The target is UPF0102 protein B6I18_06520 from Bacteroidota.

Target sequence: MSKASELGKLGEDIASEFLIKKGFKVIERNWRTGRYEIDIIALDNDTLVFVEVKTRSTDYFIEPELALTKKQQRFIIKAANAYINTHSYDTEARFDIISIVMHPQGKEIKHIDEAFYPYME

Starting minibinder sequence: DLEEAARVFRSILRSGRFTREDAEELMRRLRALSDEDYRRFEEEANRELRGDVPTELRERLKLFFRIFRRR

Predicted complex (target, then binder):
């Protein structure tokens, strides 16, 4: 298995713990519907938060939201629609990004709330 | 203002398209509304969404409104 896959899994663990420490309730990880996936689904009080985790190693200078492509956004939006349709949530929702940069001596975590809005295209 | 938000919303319904630019404009206009004006907009928008609207567009707009019920 690739080092990238291991890094991604580690990043999701870190993001999940980070969200829990912020008071979120993590309710799903790696939720899949067809070919679409959401890394973390959590509750921030009564708000349903769909979280994409971006994990990088030793790199510099790329902003987290600039790294999320329109294709990735559309996939997350479709997955979120499917999740809500099958789970009968009647709450507010939002899309967040957690960016993690891994270094040998530590990590940098950025949480971007309300990173993008749903659209069709 | 309420009239402008309604105009943007109806334009989306007529075109059948809901682009990223549409979402950003609609979001900006809805955030400028008072709580009362947003409630009035939402009631009319929900009524229109029960009409003859393509399924994918209806689902995407419903998701959009779940994100922007901030008022």
């Amino acid at each position: 298995m690739s080092k990238a896959s291991e890094l991604g899994k580690l990043g999701e663990d870190i993001a999940s713990e980070f969200l829990i420490k912020k008071g979120f309730k993590v309710i799903e990880r790696n939720w899949r519907t067809g070919r679409y996936e959401i890394d973390i689904i959590a509750l921030d009080n009564d708000t349903l938060v769909f979280v994409e985790v971006k994990t990088r190693s030793t790199d510099y200078f790329i902003e987290p939201e600039l790294a999320l492509t329109k294709k990735q956004q559309r996939f997350i939006i479709k997955a979120a629609n499917a999740y809500i349709n099958t789970h009968s949530y009647d709450t507010e929702a939002r899309f967040d990004i957690i960016s993690i940069v891994m270094h040998p001596q530590g990590k940098e975590i950025k949480h971007i709330d309300e990173a993008f809005y749903p659209y069709m295209e | 203002d309420l009239e402008e938000a309604a105009r943007v919303f109806r334009s989306i319904l007529r075109s059948g398209r809901f682009t990223r630019e549409d979402a950003e404009e609609l979001m900006r206009r809805l955030r400028a509304l008072s709580d009362e004006d947003y409630r009035r907009f939402e009631e009319e928008a929900n009524r229109e969404l029960r009409g003859d609207v393509p399924t994918e567009l209806r689902e995407r707009l419903k998701l959009f409104f779940r994100i922007f019920r901030r008022r």

All structures and effects on binding described here are a model's predictions, presumably reasonable but not measured.

Variant 1 introduces L57N and E59S into the starting binder, which serves as the baseline, and is predicted to bind far more weakly. Binder L57 originally rests against target M120, whereas E59 only grazes target N81 and N85. The variant cannot be placed reliably on the target. A polar asparagine is plausibly a poor partner for methionine, although the two substitutions cannot be separated.

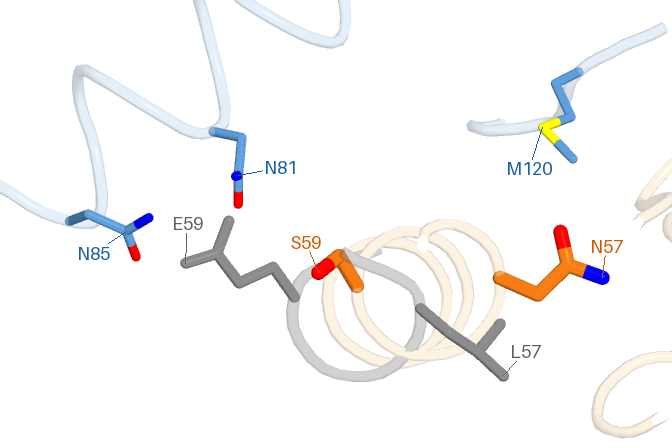
E59S and L57N near target N81, N85 and M120, with old side chains in gray, new ones in orange and target residues in blue. Here and below, any dashes link polar atoms that lie close in one sampled model; a bond that most other predictions lack is treated as absent in the text.

Variant 2 combines L57A, R60V and L63Y, and the modelled interaction gets much weaker. In the baseline, binder R60 lies along target I77, Y119 and M120 and hydrogen-bonds to N81 and the Y119 backbone, while binder L63 covers target F95 and P118. No dependable complex emerges. Shortening residues 57 and 60 may leave target M120 poorly covered, and tyrosine brings a hydroxyl to a largely nonpolar patch.

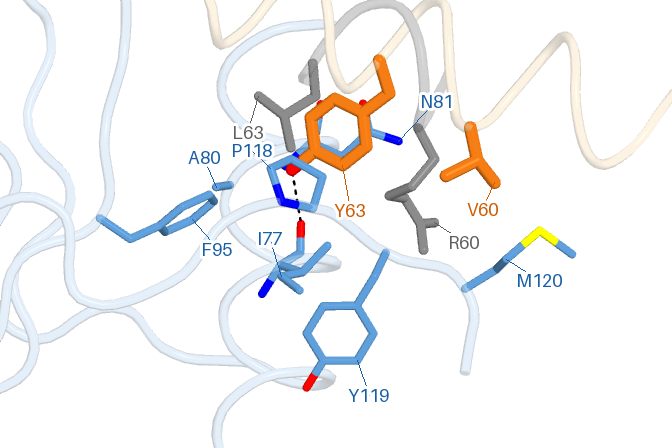
L63Y and R60V with target I77, N81, F95, P118, Y119 and M120.

Variant 3 carries R20L, R60Y and L63F, which leave predicted binding about the same. Binder L20 retains the contact with target Y119 and adds K70. Y60 covers target I77, Y119 and M120 without arginine's hydrogen bonds, and F63 extends to target A80, N81 and I84. Binder F64, however, loses target P118. Gains and losses may cancel, and the baseline is kept.

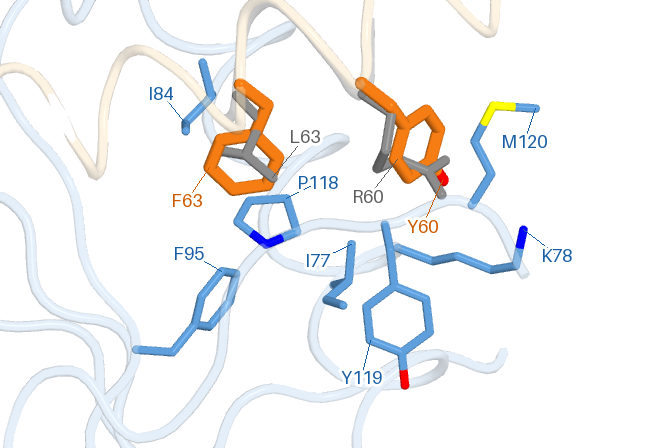
L63F and R60Y with target I77, I84, F95, P118, Y119 and M120.

With R31Y and R69N, variant 4 is predicted to bind much more weakly. Binder R31, in helix 2, normally forms a salt bridge with target E114, and R69, in the terminal loop, leans on target E92. The variant's binding mode is too uncertain to interpret. Both substitutions remove a positive charge beside a target glutamate, which may matter, but neither is tested alone.

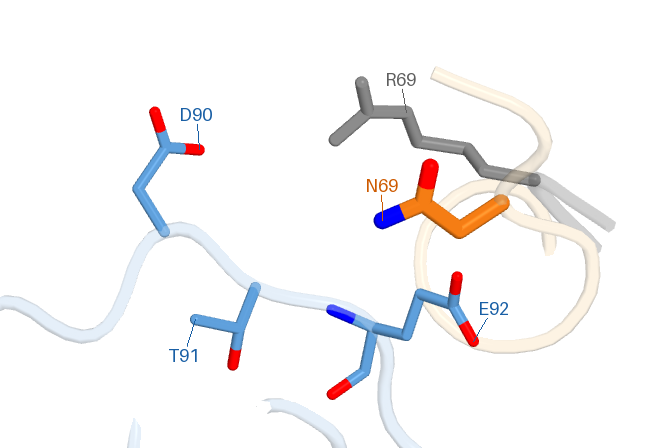
R69N near target D90, T91 and E92.

In variant 5, R31W, E56V and R60M weaken the modelled interaction. Binder W31 gives up the salt bridge to target E114 and finds no lasting partner. V56 still meets target M120, and M60 lies against target I77, N81, Y119 and M120 but lacks arginine's hydrogen bonds. Binder L63 also slips off target F95. Together with variant 4, this suggests that an aromatic ring is a poor replacement for arginine at position 31.

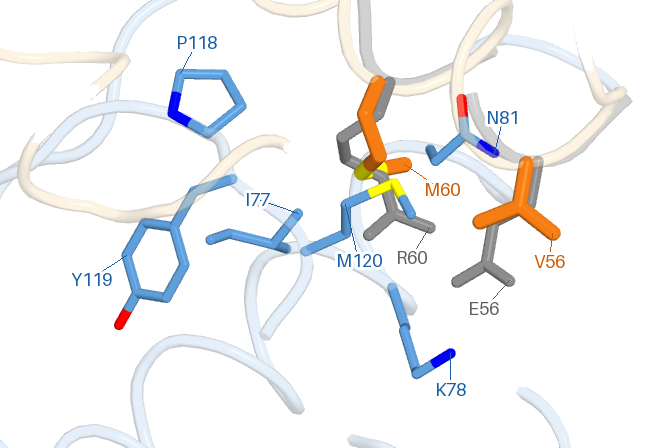
R60M and E56V with target I77, K78, N81, Y119 and M120.

Variant 6 contains R17T, E56Q and L57V, and its predicted binding is far weaker. All three original residues lie near target M120, with binder R17 only brushing it, and the variant has no trustworthy bound arrangement. Asparagine, alanine and valine at position 57 have each accompanied a large loss, so leucine's length and nonpolar character may be needed, though other substitutions are present every time.

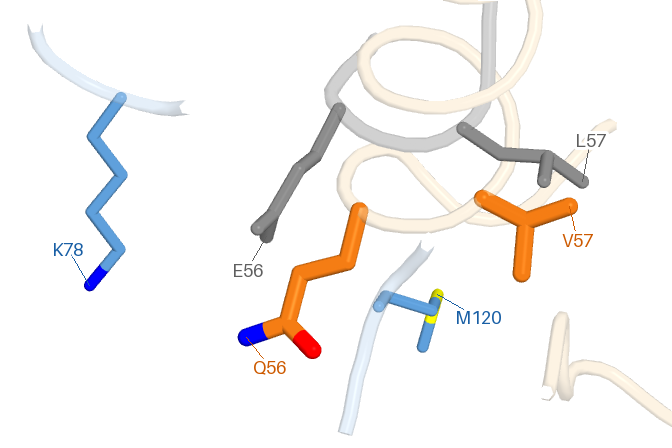
E56Q and L57V beside target K78 and M120.

Variant 7 pairs M27L with R60Y and is predicted to bind more tightly. Binder L27 preserves the contact with target Y117. Y60 trades arginine's hydrogen bonds for a broad ring against target I77, N81, Y119 and M120, which plausibly suits this mostly nonpolar surface. Binder R17 gains a salt bridge to target E121, and F18 reaches target M120. Y60 also appears in the neutral variant 3, so it cannot take sole credit. Both substitutions enter the baseline.

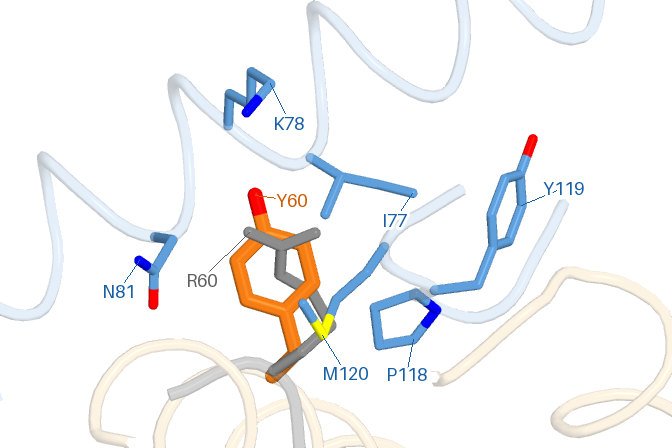
R60Y among target I77, N81, P118, Y119 and M120.

Variant 8 adds L63F and I67V, with no appreciable change in the modelled interaction. Binder F63 keeps target F95 and P118 and spreads onto I77, A80, N81 and I84. The shorter V67 withdraws from target E114 while remaining against A93, R94, F95, Y117 and P118. Binder F18 loses target M120, and binder E56 loses a salt bridge to target K78. The wider coverage brings no net benefit, and neither substitution is retained.

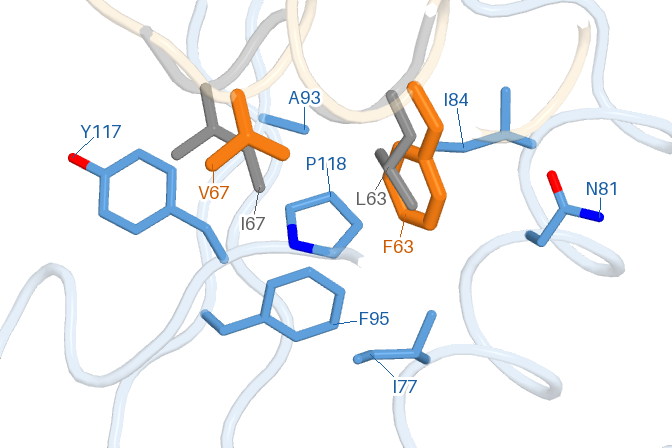
I67V and L63F with target I84, A93, F95, Y117 and P118.

In variant 9, R20Q, A23S and I67V make the modelled interaction stronger. Binder Q20 stays against target Y119, adds K70 and hydrogen-bonds to Q73, while losing a backbone bond to E121. Removing a positive charge near that target lysine may help. The hydroxyl of binder S23 can do what alanine's methyl cannot, and a hydrogen bond forms to the target P118 backbone. V67 leaves target R94 and E114 but keeps its nonpolar neighbours. The new polar contacts are a plausible source of the gain, although none is isolated. All three substitutions join the baseline.

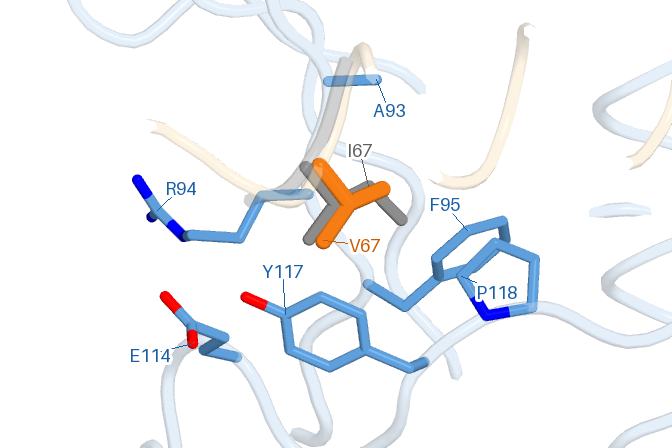
I67V with target A93, R94, F95, E114, Y117 and P118.

Variant 10, with E59Q and R69K, is predicted to bind about as tightly as this baseline and is not adopted. Binder E59 now hydrogen-bonds to target N81 and N85; glutamine keeps the first bond and simply touches N85. Binder K69 loses arginine's salt bridge with target E92 and sits near the like-charged target R94, apparently at little cost.

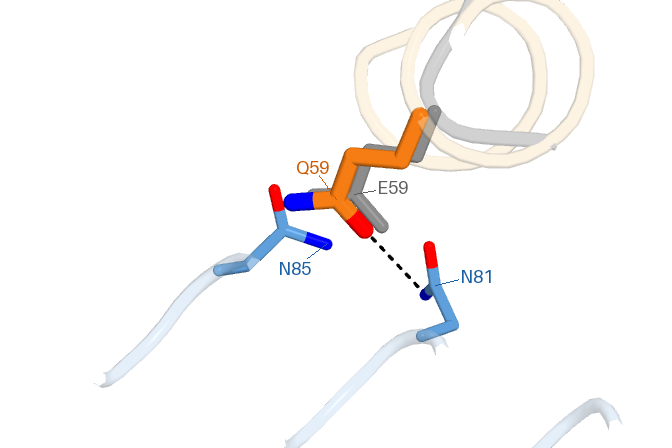
E59Q beside target N81 and N85.

Variant 11 brings together F18D, Q20L and R69K, and predicted binding weakens sharply. Binder D18 maintains the backbone hydrogen bonds to target M120 and E121, but the ring that covered target Y119 and M120 is gone. L20 cannot hydrogen-bond to target Q73, and K69 again approaches target R94. Because L20 and K69 each occur in neutral variants, the likeliest cause is F18D, which puts a negative charge against nonpolar side chains and near a target glutamate.

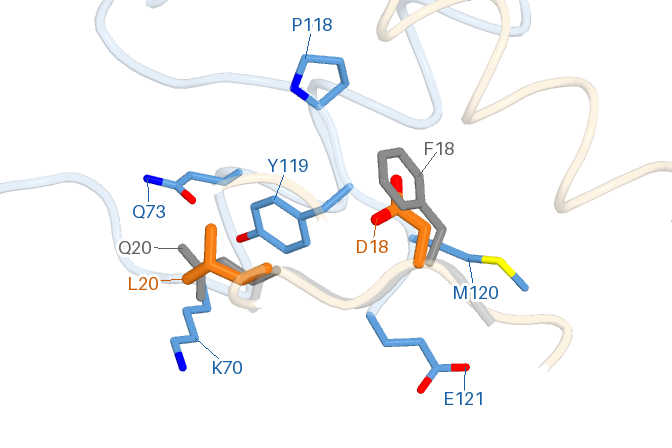
F18D and Q20L with target K70, Q73, Y119, M120 and E121.

The modelled interaction gets weaker in variant 12, which carries E59N and F68G. Binder N59, a carbon shorter than glutamate, no longer hydrogen-bonds to target N81 or N85. G68 removes a ring from target Y117, and binder F64 loses that tyrosine too. Reduced reach, lost aromatic contact and a more flexible glycine backbone could each contribute.

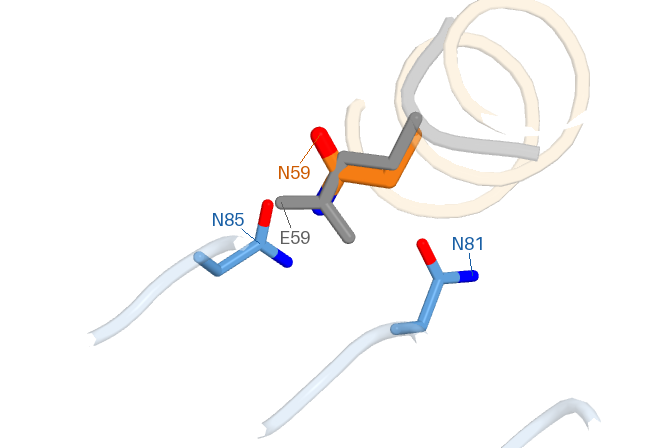
E59N near target N81 and N85.

E48R and E59Q, in variant 13, leave predicted binding essentially unchanged, so the baseline stands. Binder position 48, in helix 3, has no persistent target partner with either charge. Q59 again bonds to target N81 and rests against N85. Glutamine's tolerance in both variants suggests that polar reach matters more than negative charge here.

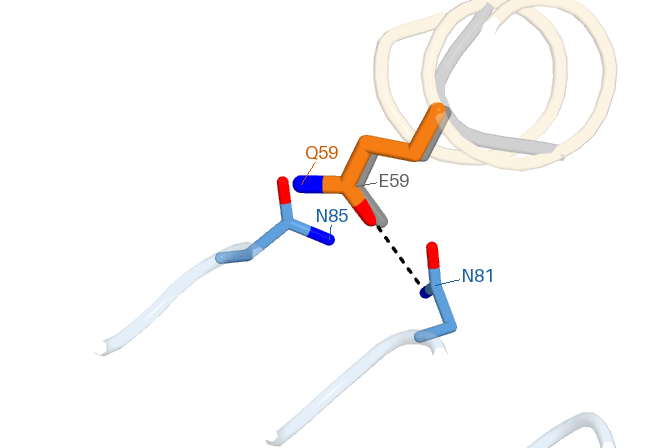
E59Q with target N81 and N85.

Variant 14 tests L27A with R69K, and the modelled interaction holds steady. Even alanine at binder position 27 touches target Y117, and K69 this time preserves the salt bridge to target E92. Binder R31 exchanges its salt bridge with target E114 for a hydrogen bond to target Y117, so that charge pair appears replaceable when arginine has another partner. The substitutions are not kept.

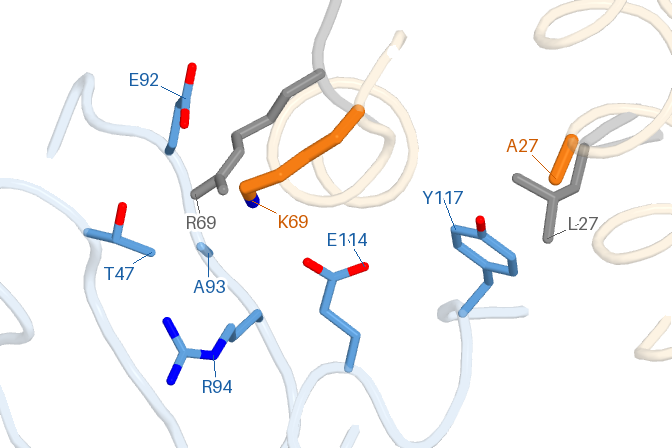
R69K and L27A with target E92, R94, E114 and Y117.

Variant 15 combines L27A, E42M and R69K, and its predicted binding also matches the baseline, which remains in place. Binder residue 42 stays clear of the target, A27 still meets target Y117, and R31 makes the same exchange. K69 now only skims target E92 and its surroundings, while binder E21 gains a salt bridge to target K70. Lysine's shifting contacts suggest that position 69 is loosely constrained.

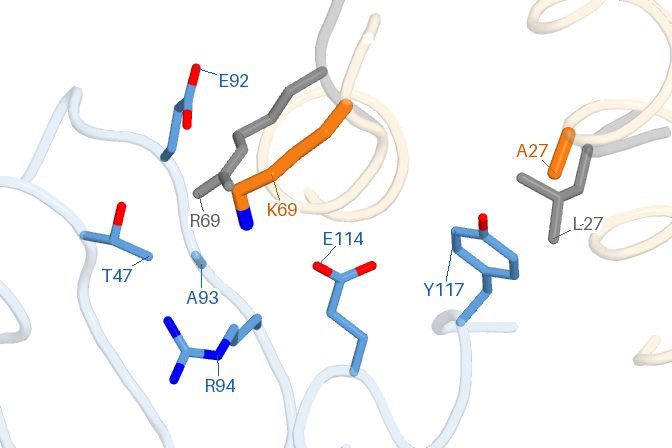
R69K and L27A near target T47, E92, A93, R94, E114 and Y117.

Variant 16 introduces Q20M, L63F and R69N, and is predicted to bind neither more tightly nor more weakly. Binder M20 keeps target K70 and Y119 but not the hydrogen bond to Q73. F63 adds target A80 and I84, while binder F64 loses target P118 and V67 loses target F95, as though the ring displaces its neighbours. N69 scarcely reaches target E92. Its tolerance here points toward R31Y as the problem in variant 4, although the backgrounds differ. The baseline is retained.

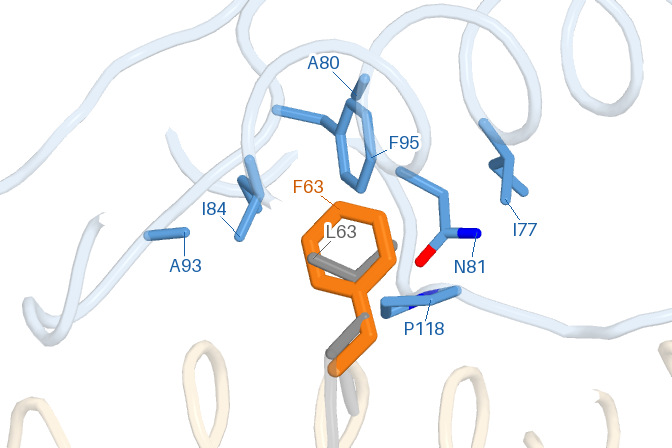
L63F among target A80, N81, I84, F95 and P118.

The best design overall is variant 9, which carries R20Q, A23S, M27L, R60Y and I67V. It is predicted to bind far more tightly than the starting binder, and its interface is modelled with confidence.

Final sequence: DLEEAARVFRSILRSGRFTQEDSEELLRRLRALSDEDYRRFEEEANRELRGDVPTELREYLKLFFRVFRRR

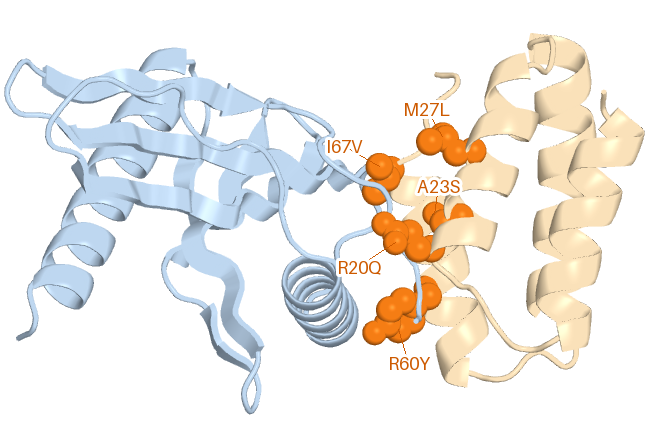
The whole final complex, with the target in pale blue, the binder in pale orange and side chains that differ from the start as orange spheres.

The predictions favor a binder that surrounds the target's Y117–M120 loop with nonpolar side chains. Binder F18, L57 and Y60 cover target M120, with F18 and Y60 also meeting Y119. Leucine or phenylalanine at binder position 63 and valine or isoleucine at 67 suit target F95 and P118, while binder F64 and F68 lie against target Y117.

Around this core, the favored design places binder Q20 by target Q73, S23 by the target P118 backbone, and glutamate at 59 by target N81 and N85, where glutamine also serves. Binder R31 reaches target E114 or Y117. Binder R66, never varied, hydrogen-bonds to the backbone of target Y89, T91 and A93. Binder positions 20, 27 and 69 tolerate several side chains, and changes at 42 and 48 show no evident effect.

The predictions argue against aspartate at binder position 18, aromatic residues at 31, smaller or polar residues at 57, and shortening 59 and 68 together. Valine and methionine at 60 and tyrosine at 63 also appear only in variants predicted to bind more weakly. Each of these cautions rests on combined substitutions, so its attribution to any one position remains an inference.